# Mutating a nanobody against a Planctomycetia carrier domain

The target was a carrier domain-containing protein from Planctomycetia, possibly one domain of a longer chain.

Target sequence: MIPSPTAPDDLAAAMPAVVDLIRSVSEKARTRIIQPETLLLEELALDSLDMVRVVMLMEDRHGVSIDLDEVADMRTAGDVARSLAREARAAA

Starting nanobody: EVQLVESGGGLVQPGRSLTLSCAASGFTVSSYNMGWYRQAPGKQRELVAAIVGDLILYADSVKGRFTISRDNAKNSIYLQMNSLRPEDTALYYCAARKPGSLEIYWGQGTQVTVSS

Predicted complex (target, then binder):
């Protein structure tokens, strides 16, 4: 897997936290390999309700605020990580 | 009362290392967003490194050279600064922010000067 030439270091910093969040919401995801390009619905079976739970945990655990309209645009684990990193910098 | 006390600054030659320490009292460092900021003469204060929940974030200019860490037993955070450059010269501040709050607590700052 060749990463994007411009992938931000923030993505790499946030990915471990996102993987932990996903696995805390879905036991089926606990044994799966999760990478930034991993599809939330198609590969991890996370539907819209699951994703609301992921975002709620993310907000509680990291003290950030995620616009729920952004949840609808989250297709990959990397999308979640980019949102988390952006809001964490604002919360710093 | 929340207090932050920085230490470890000094005058060093380029390429050398320093470790900054920030001792916190009045709150638990693990429950706050913690960070290091710096302000060079004539410039705006900028974020250097932060711990927000489980995330560790760095300014692009210090990635690979600086490491932020937290020691919960000593209620402290640290900034390990390696491969120091003259442009790292600044007053370094420890900062703490309760998640969800607009209030930021600042230390007095510790001076780091990198010069031949």
């Amino acid at each position: 897997m060749i990463p994007s030439p411009t992938a931000p270091d923030d993505l790499a910093a946030a990915m471990p936290a996102v993987v932990d969040l996903i696995r805390s919401v879905s036991e089926k995801a606990r044994t799966r390999i999760i990478q930034p390009e991993t599809l939330l619905l198609e590969e991890l079976a996370l539907d819209s309700l699951d994703m609301v739970r992921v975002v709620m945990l993310m907000e509680d655990r990291h003290g950030v605020s995620i616009d729920l309209d952004e949840v609808a645009d989250m297709r990959t684990a990397g999308d979640v990580a980019r949102s988390l990193a952006r809001e964490a910098r604002a919360a710093a | 009362e929340v207090q932050l006390v920085e230490s470890g600054g000094g005058l060093v030659q380029p390429g050398r290392s320093l470790t900054l320490s920030c001792a916190a009292s009045g709150f638990t460092v693990s429950s706050y967003n913690m960070g290091w900021y710096r302000q060079a003469p004539g410039k705006q204060r900028e974020l250097v490194a932060a711990i927000v929940g489980d995330l560790i974030l760095y300014a692009d200019s210090v990635k690979g050279r600086f490491t932020i860490s937290r020691d919960n037993a000593k209620n402290s955070i640290y900034l390990q600064m390696n491969s120091l450059r003259p442009e790292d010269t600044a007053l370094y501040y420890c900062a703490a922010r309760k998640p969800g709050s607009l209030e930021i607590y600042w230390g007095q700052g510790t001076q780091v000067t990198v010069s031949s």

The target site comprised helical residues D9, D10, A13, A14, A17, R61, H62, L84, A88, R89 and A91, and loop residues A7, G63 and A92. Numbering runs sequentially along each chain, without an antibody scheme. All structures and outcomes were predicted, not measured.

Each round mutated the best design so far, and only improvements were carried forward.

## Round 1

V to R at position 52 changed a CDR2 residue resting against target A88 and A92. Predicted affinity fell far below the starting design's. No reliable pose emerged; a long, charged side chain probably fitted these alanines poorly.

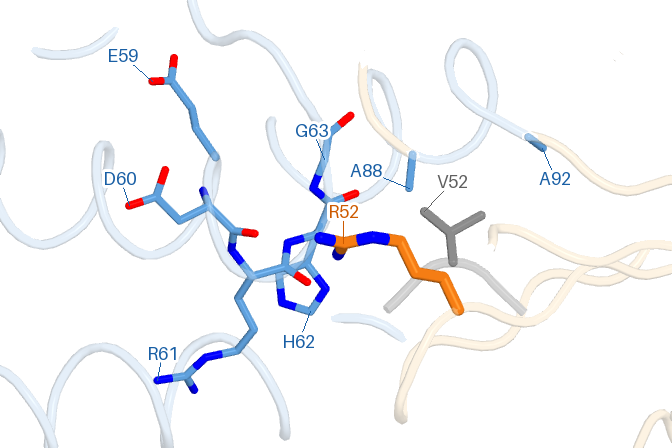
V to R at position 52 overlaid on the earlier pose, with the old side chain gray, the new orange, and target residues including A88 and A92 blue. Here and below, any dashes link polar atoms that lie close in one sampled model; the description keeps to bonds found in a majority of the models.

## Round 2

D to Q at position 54 accompanied Y to Q at position 58. These CDR2 residues had made backbone hydrogen bonds to target H62 and R89, respectively. The computed outcome was a loss of binding. The complex was uncertain, and neither mutation could be singled out.

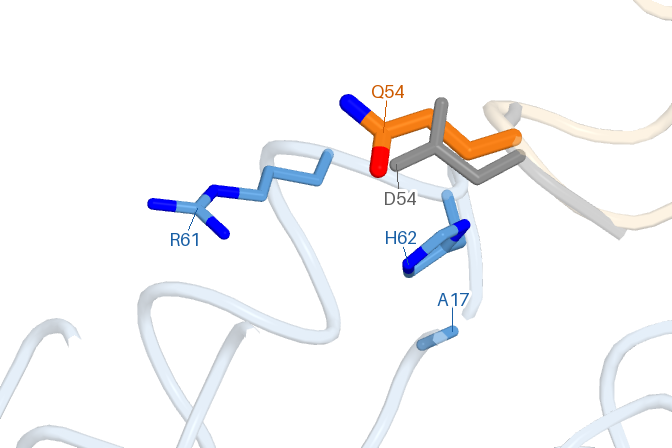
D to Q at position 54, near target A17, R61 and H62.

## Round 3

L to W at position 55 replaced a leucine touching target A14 and L84, while Y to E at position 58 changed the partner of target R89. The variant was expected to bind far worse. It lacked a dependable pose; tryptophan's bulk or the lost tyrosine could have contributed.

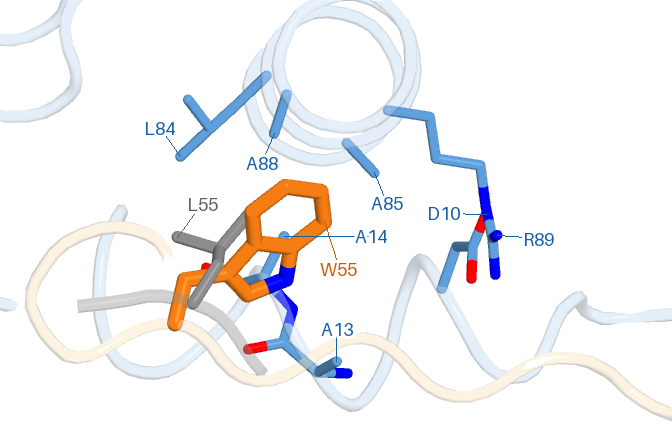
L to W at position 55, overlaid on the earlier pose near target A14 and L84.

## Round 4

D to N at position 54 and L to F at position 55 altered the residues contacting target H62, A14 and L84. The pair gave a much looser predicted binder. Its placement was unresolved, though an aromatic ring may again have crowded the helices.

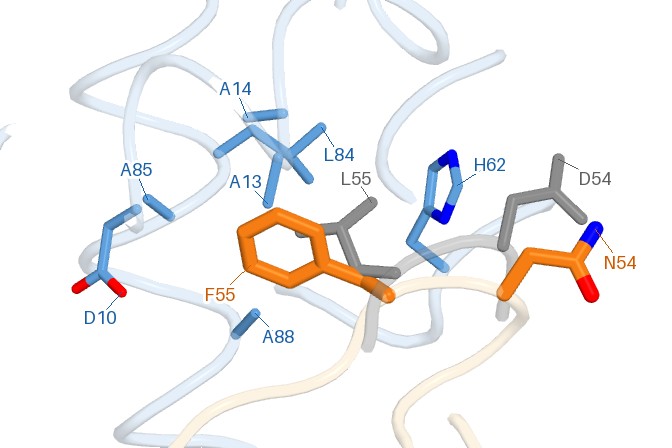
D to N at position 54 and L to F at position 55, near target A14, H62 and L84.

## Round 5

D to T at position 54 replaced the aspartate lying against target H62. Modelled binding stayed about the same. Threonine kept the packing without the backbone hydrogen bond, suggesting that neither that bond nor the charge was essential.

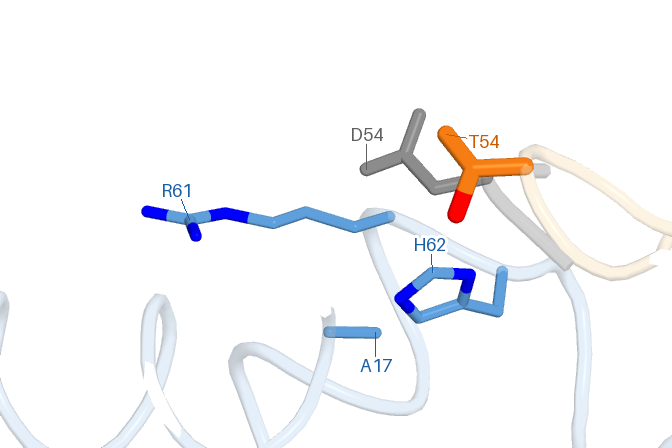
D to T at position 54, near target A17, R61 and H62.

## Round 6

S to T at position 31 (CDR1) and K to A at position 98 (CDR3) changed residues with no persistent target contact. In silico, affinity was on par with the best design so far. Neither replacement engaged the target steadily, which likely explained the tie.

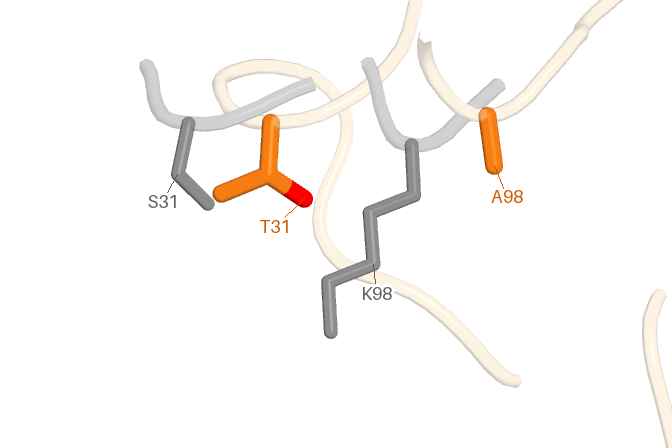
S to T at position 31 and K to A at position 98, with no target residue nearby.

## Round 7

D to T at position 54, beside target H62, was paired with L to I at position 55, which had touched target A14 and L84. The outcome was an improvement in predicted binding, and both mutations were kept.

Binder I55 now met target A13, A17, L84 and A88, while T54 only grazed target A17 and H62. The binder's framework K63 gained a salt bridge to target D10. Since threonine alone had been neutral, isoleucine probably supplied the gain, its branched shape suiting this alanine-rich surface.

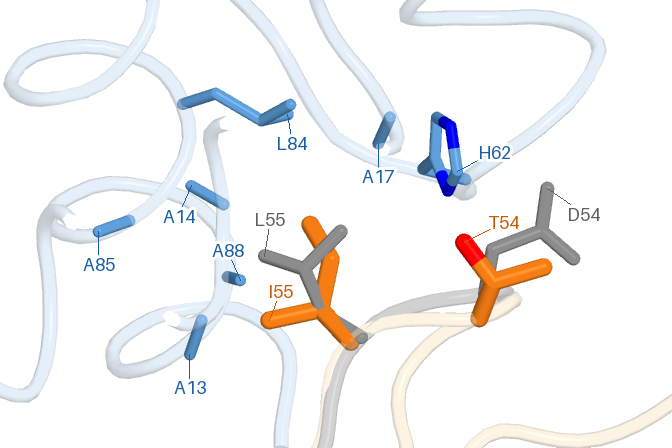
D to T at position 54 and L to I at position 55, near target A13, A17, H62 and L84.

## Round 8

T to L at position 54 changed a residue skimming target A17 and H62; L to Y at position 57 changed one pressed against target A88 and R89. With both installed, the binder was predicted to be far inferior. No clear pose formed, possibly because of added bulk at either position.

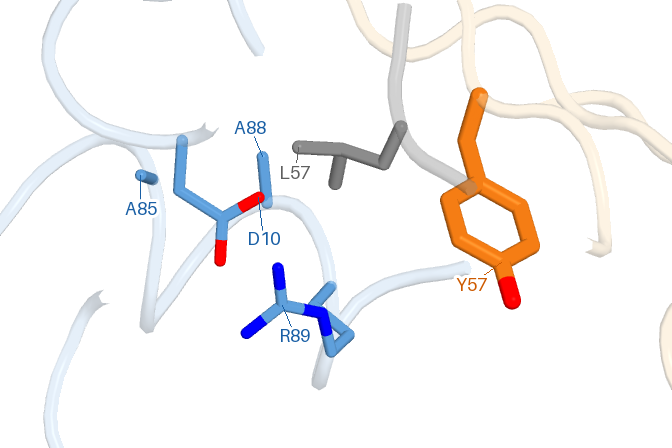
L to Y at position 57, near target D10, A88 and R89.

## Round 9

G to T at position 53 added a side chain where CDR2 had only brushed target R61 and H62. The mutation made predicted binding much tighter and was carried forward.

Threonine packed against target H62 and hydrogen-bonded to it. A small hydroxyl-bearing side chain plausibly suited the histidine ring, which offers both a flat face and polar nitrogens. Replacing glycine may also have steadied the loop.

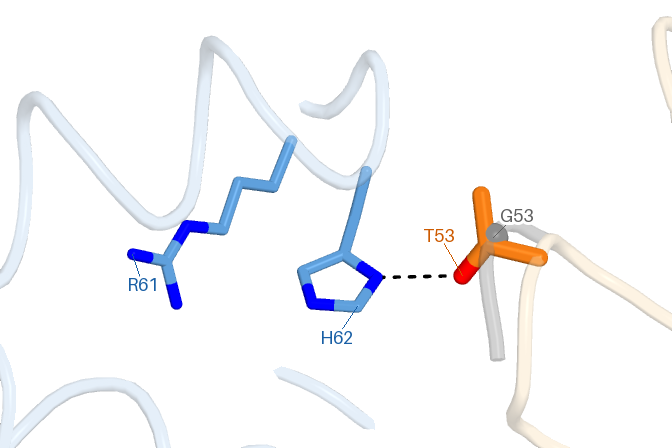
G to T at position 53, near target R61 and H62.

## Round 10

In CDR3, R to F at position 97 replaced an arginine that touched target A91 and hydrogen-bonded to the backbone of A90 and A92. I to R at position 104 changed a residue without lasting contact. The pair strengthened modelled binding, and both were retained.

Binder F97 lay against target A91 and A92, and binder R104 hydrogen-bonded to the A91 backbone. Framework Y37 and L47 now packed against target A92, and binder I55 reached target A14. The binder lost hydrogen bonds from N33 and Y37, along with V52's contact with target A92. Enclosing the terminal alanines in nonpolar groups while keeping a backbone bond may have helped, but neither mutation was tested alone.

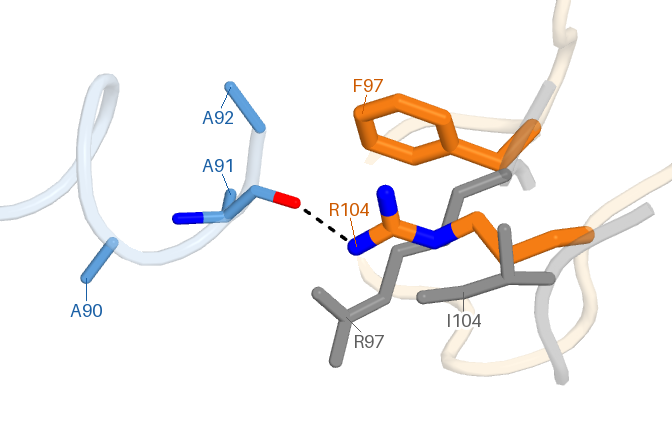
R to F at position 97 and I to R at position 104, near target A90, A91 and A92.

## Round 11

L to G at position 57 removed a side chain touching target D10, A88 and R89; F to R at position 97 removed the ring on target A91 and A92. Computed affinity declined sharply. The pose was uncertain, and lost packing in either patch could have been responsible.

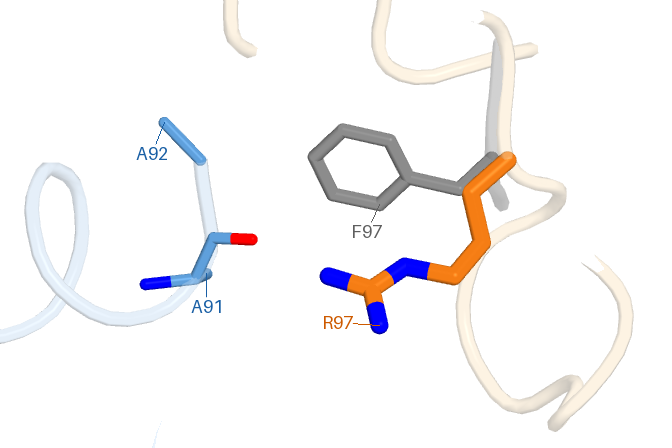
F to R at position 97, overlaid on the earlier pose near target A91 and A92.

## Round 12

A to V at position 50 enlarged a CDR2 residue just reaching target A92, while F to A at position 97 trimmed the one covering target A91 and A92. The predicted outcome was a large loss of binding.

Binder V50 contacted target A92, but binder A97 scarcely reached either alanine. Framework Y37 and L47 lost their packing on A92, although Y37 regained its hydrogen bond. The valine apparently could not replace the ring, or was itself disruptive.

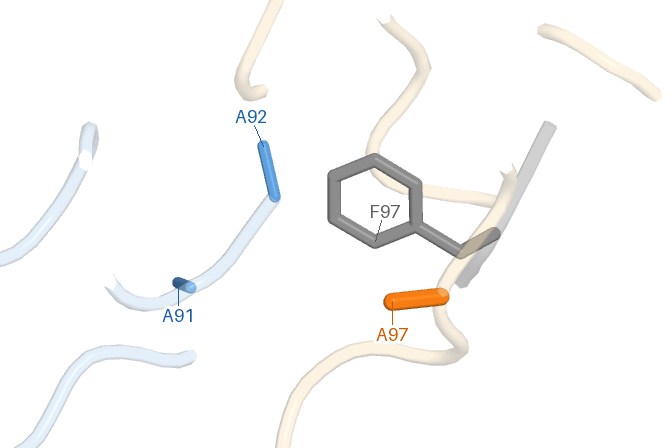
F to A at position 97, near target A91 and A92.

## Round 13

T to N at position 54 and G to N at position 100 changed residues in faint contact with the target, the first at A17 and H62, the second at G63. The resulting binder was expected to be much poorer. No trustworthy pose emerged, and the earlier contacts did not explain the drop.

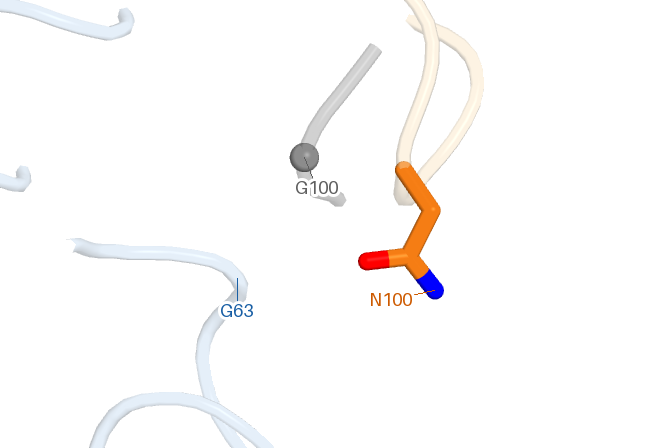
G to N at position 100, overlaid on the earlier pose near target G63.

## Round 14

T to Y at position 53 replaced the hydrogen-bond partner of target H62; L to N at position 57 replaced the leucine against target D10, A88 and R89. Predicted binding became far looser. With no settled pose, crowding by tyrosine and lost nonpolar packing both remained plausible causes.

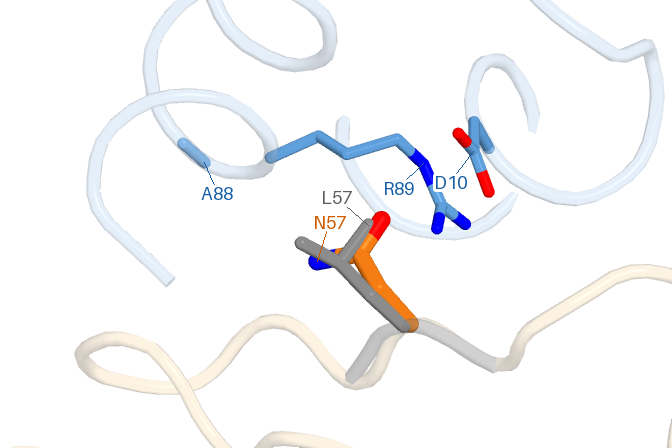
L to N at position 57, overlaid on the earlier pose near target D10, A88 and R89.

## Round 15

Y to T at position 58 changed the residue whose backbone bonded to target R89. This weakened computed binding. The bond survived, but binder L57 lost contact with target D10, suggesting that tyrosine helped position its neighbour.

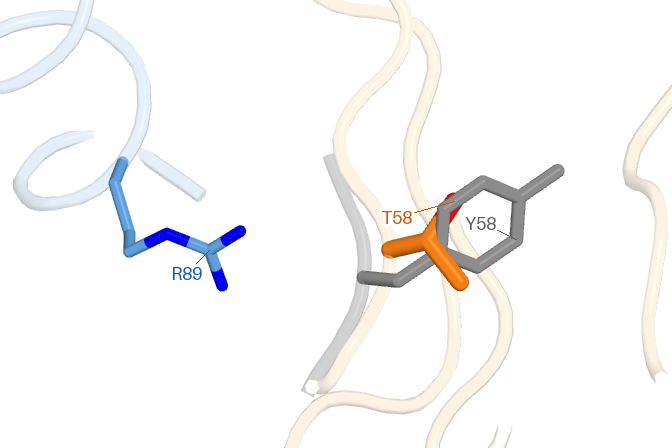
Y to T at position 58, near target R89.

## Round 16

T to G at position 53 and R to I at position 104 removed side chains hydrogen-bonded to target H62 and A91, respectively. In silico, affinity dropped steeply. The binder could not be placed reliably. Losing threonine probably mattered, given round 9, while arginine's share was unclear.

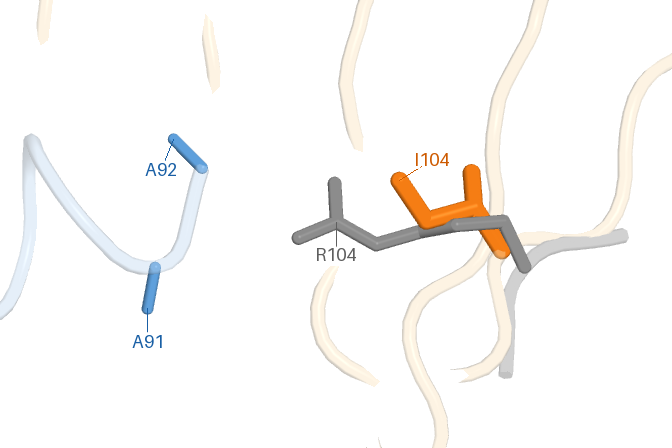
R to I at position 104, overlaid on the earlier pose near target A91 and A92.

## Round 17

A to W at position 50, at the edge of target A92, came with I to L at position 55, which had contacted target A13, A14, L84 and A88. The modelled result was a heavy loss of binding. No convincing complex appeared; tryptophan may have lacked room, and leucine may have fitted less well.

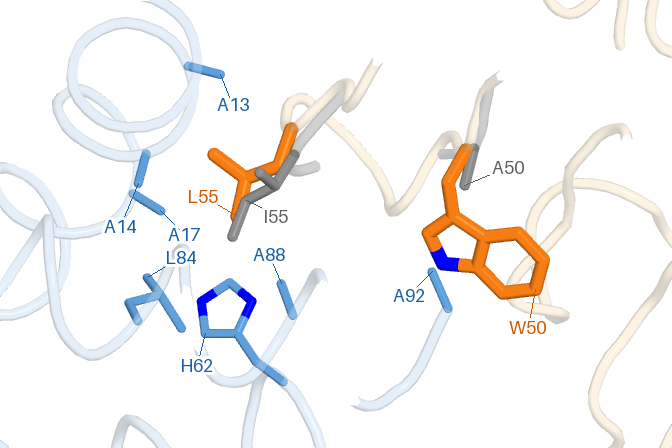
A to W at position 50 and I to L at position 55, overlaid on the earlier pose near target A14, L84 and A92.

## Round 18

F to M at position 97 and R to F at position 104 replaced the ring on target A91 and A92 and the arginine bonded to A91. The variant was predicted to be a far weaker binder. Its pose was unresolved, but phenylalanine's side chain cannot donate that hydrogen bond, and flexible methionine may have packed less well.

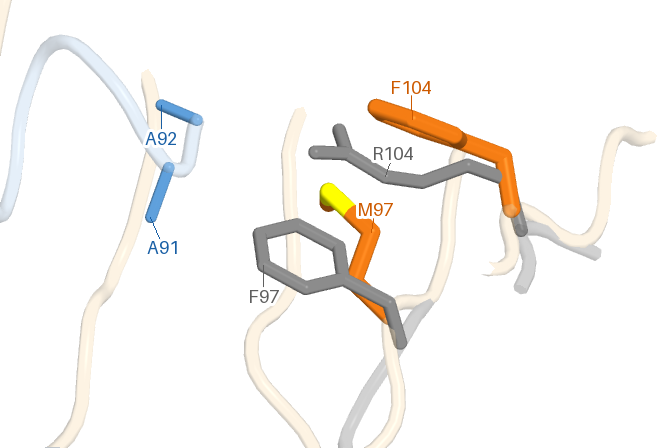
F to M at position 97 and R to F at position 104, overlaid on the earlier pose near target A91 and A92.

## Round 19

I to L at position 55 altered the contact with target A13, A14, L84 and A88, and R to I at position 104 changed the partner of target A91. Together they made expected binding much looser. No firm pose was found; poorer helix packing, the missing hydrogen bond or both could have contributed.

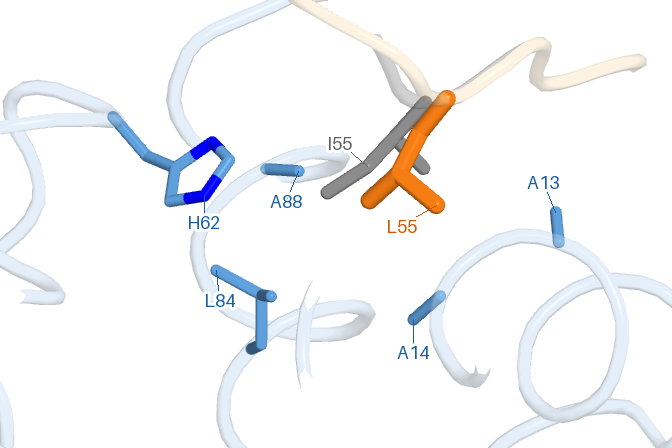
I to L at position 55, overlaid on the earlier pose near target A13, A14, L84 and A88.

## Final design

The best design overall came from round 10. It carried G to T at position 53, D to T at position 54, L to I at position 55, R to F at position 97 and I to R at position 104. It was predicted to bind far better than the start, with a confidently modelled interface.

Final sequence: EVQLVESGGGLVQPGRSLTLSCAASGFTVSSYNMGWYRQAPGKQRELVAAIVTTIILYADSVKGRFTISRDNAKNSIYLQMNSLRPEDTALYYCAAFKPGSLERYWGQGTQVTVSS

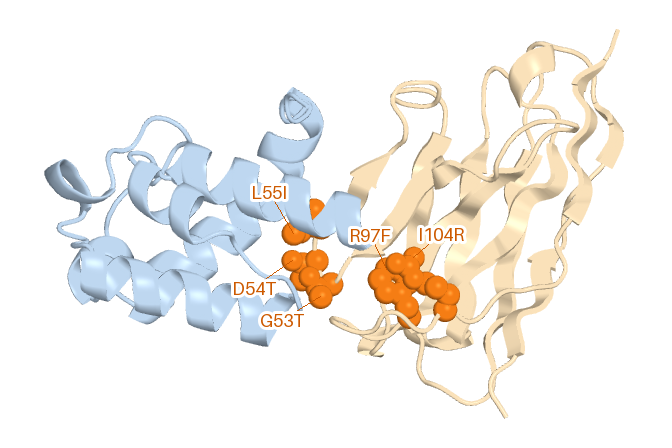
The final complex, with the target pale blue, the binder pale orange and the mutated side chains as orange spheres.

## What this target wants from a binder

The predictions favored compact aliphatic side chains against the target's helices: binder V52 on A88, I55 across A13, A14, L84 and A88, and L57 along D10, A88 and R89. The clearest single gain came from a small hydrogen-bonding residue, binder T53, at target H62. Position 54 accepted aspartate or threonine, and tyrosine outperformed threonine at 58. Framework K63 supplied a salt bridge to target D9.

Around target A91 and A92, the favored arrangement paired an aromatic ring at binder position 97 with a hydrogen-bond donor at 104, supported by framework Y37 and L47.

The predictions argued against arginine at binder position 52. Less certainly, because these mutations came in pairs, they disfavored aromatic residues at 50, 53, 55 and 57, glycine or asparagine at 57, and giving up F97 or R104.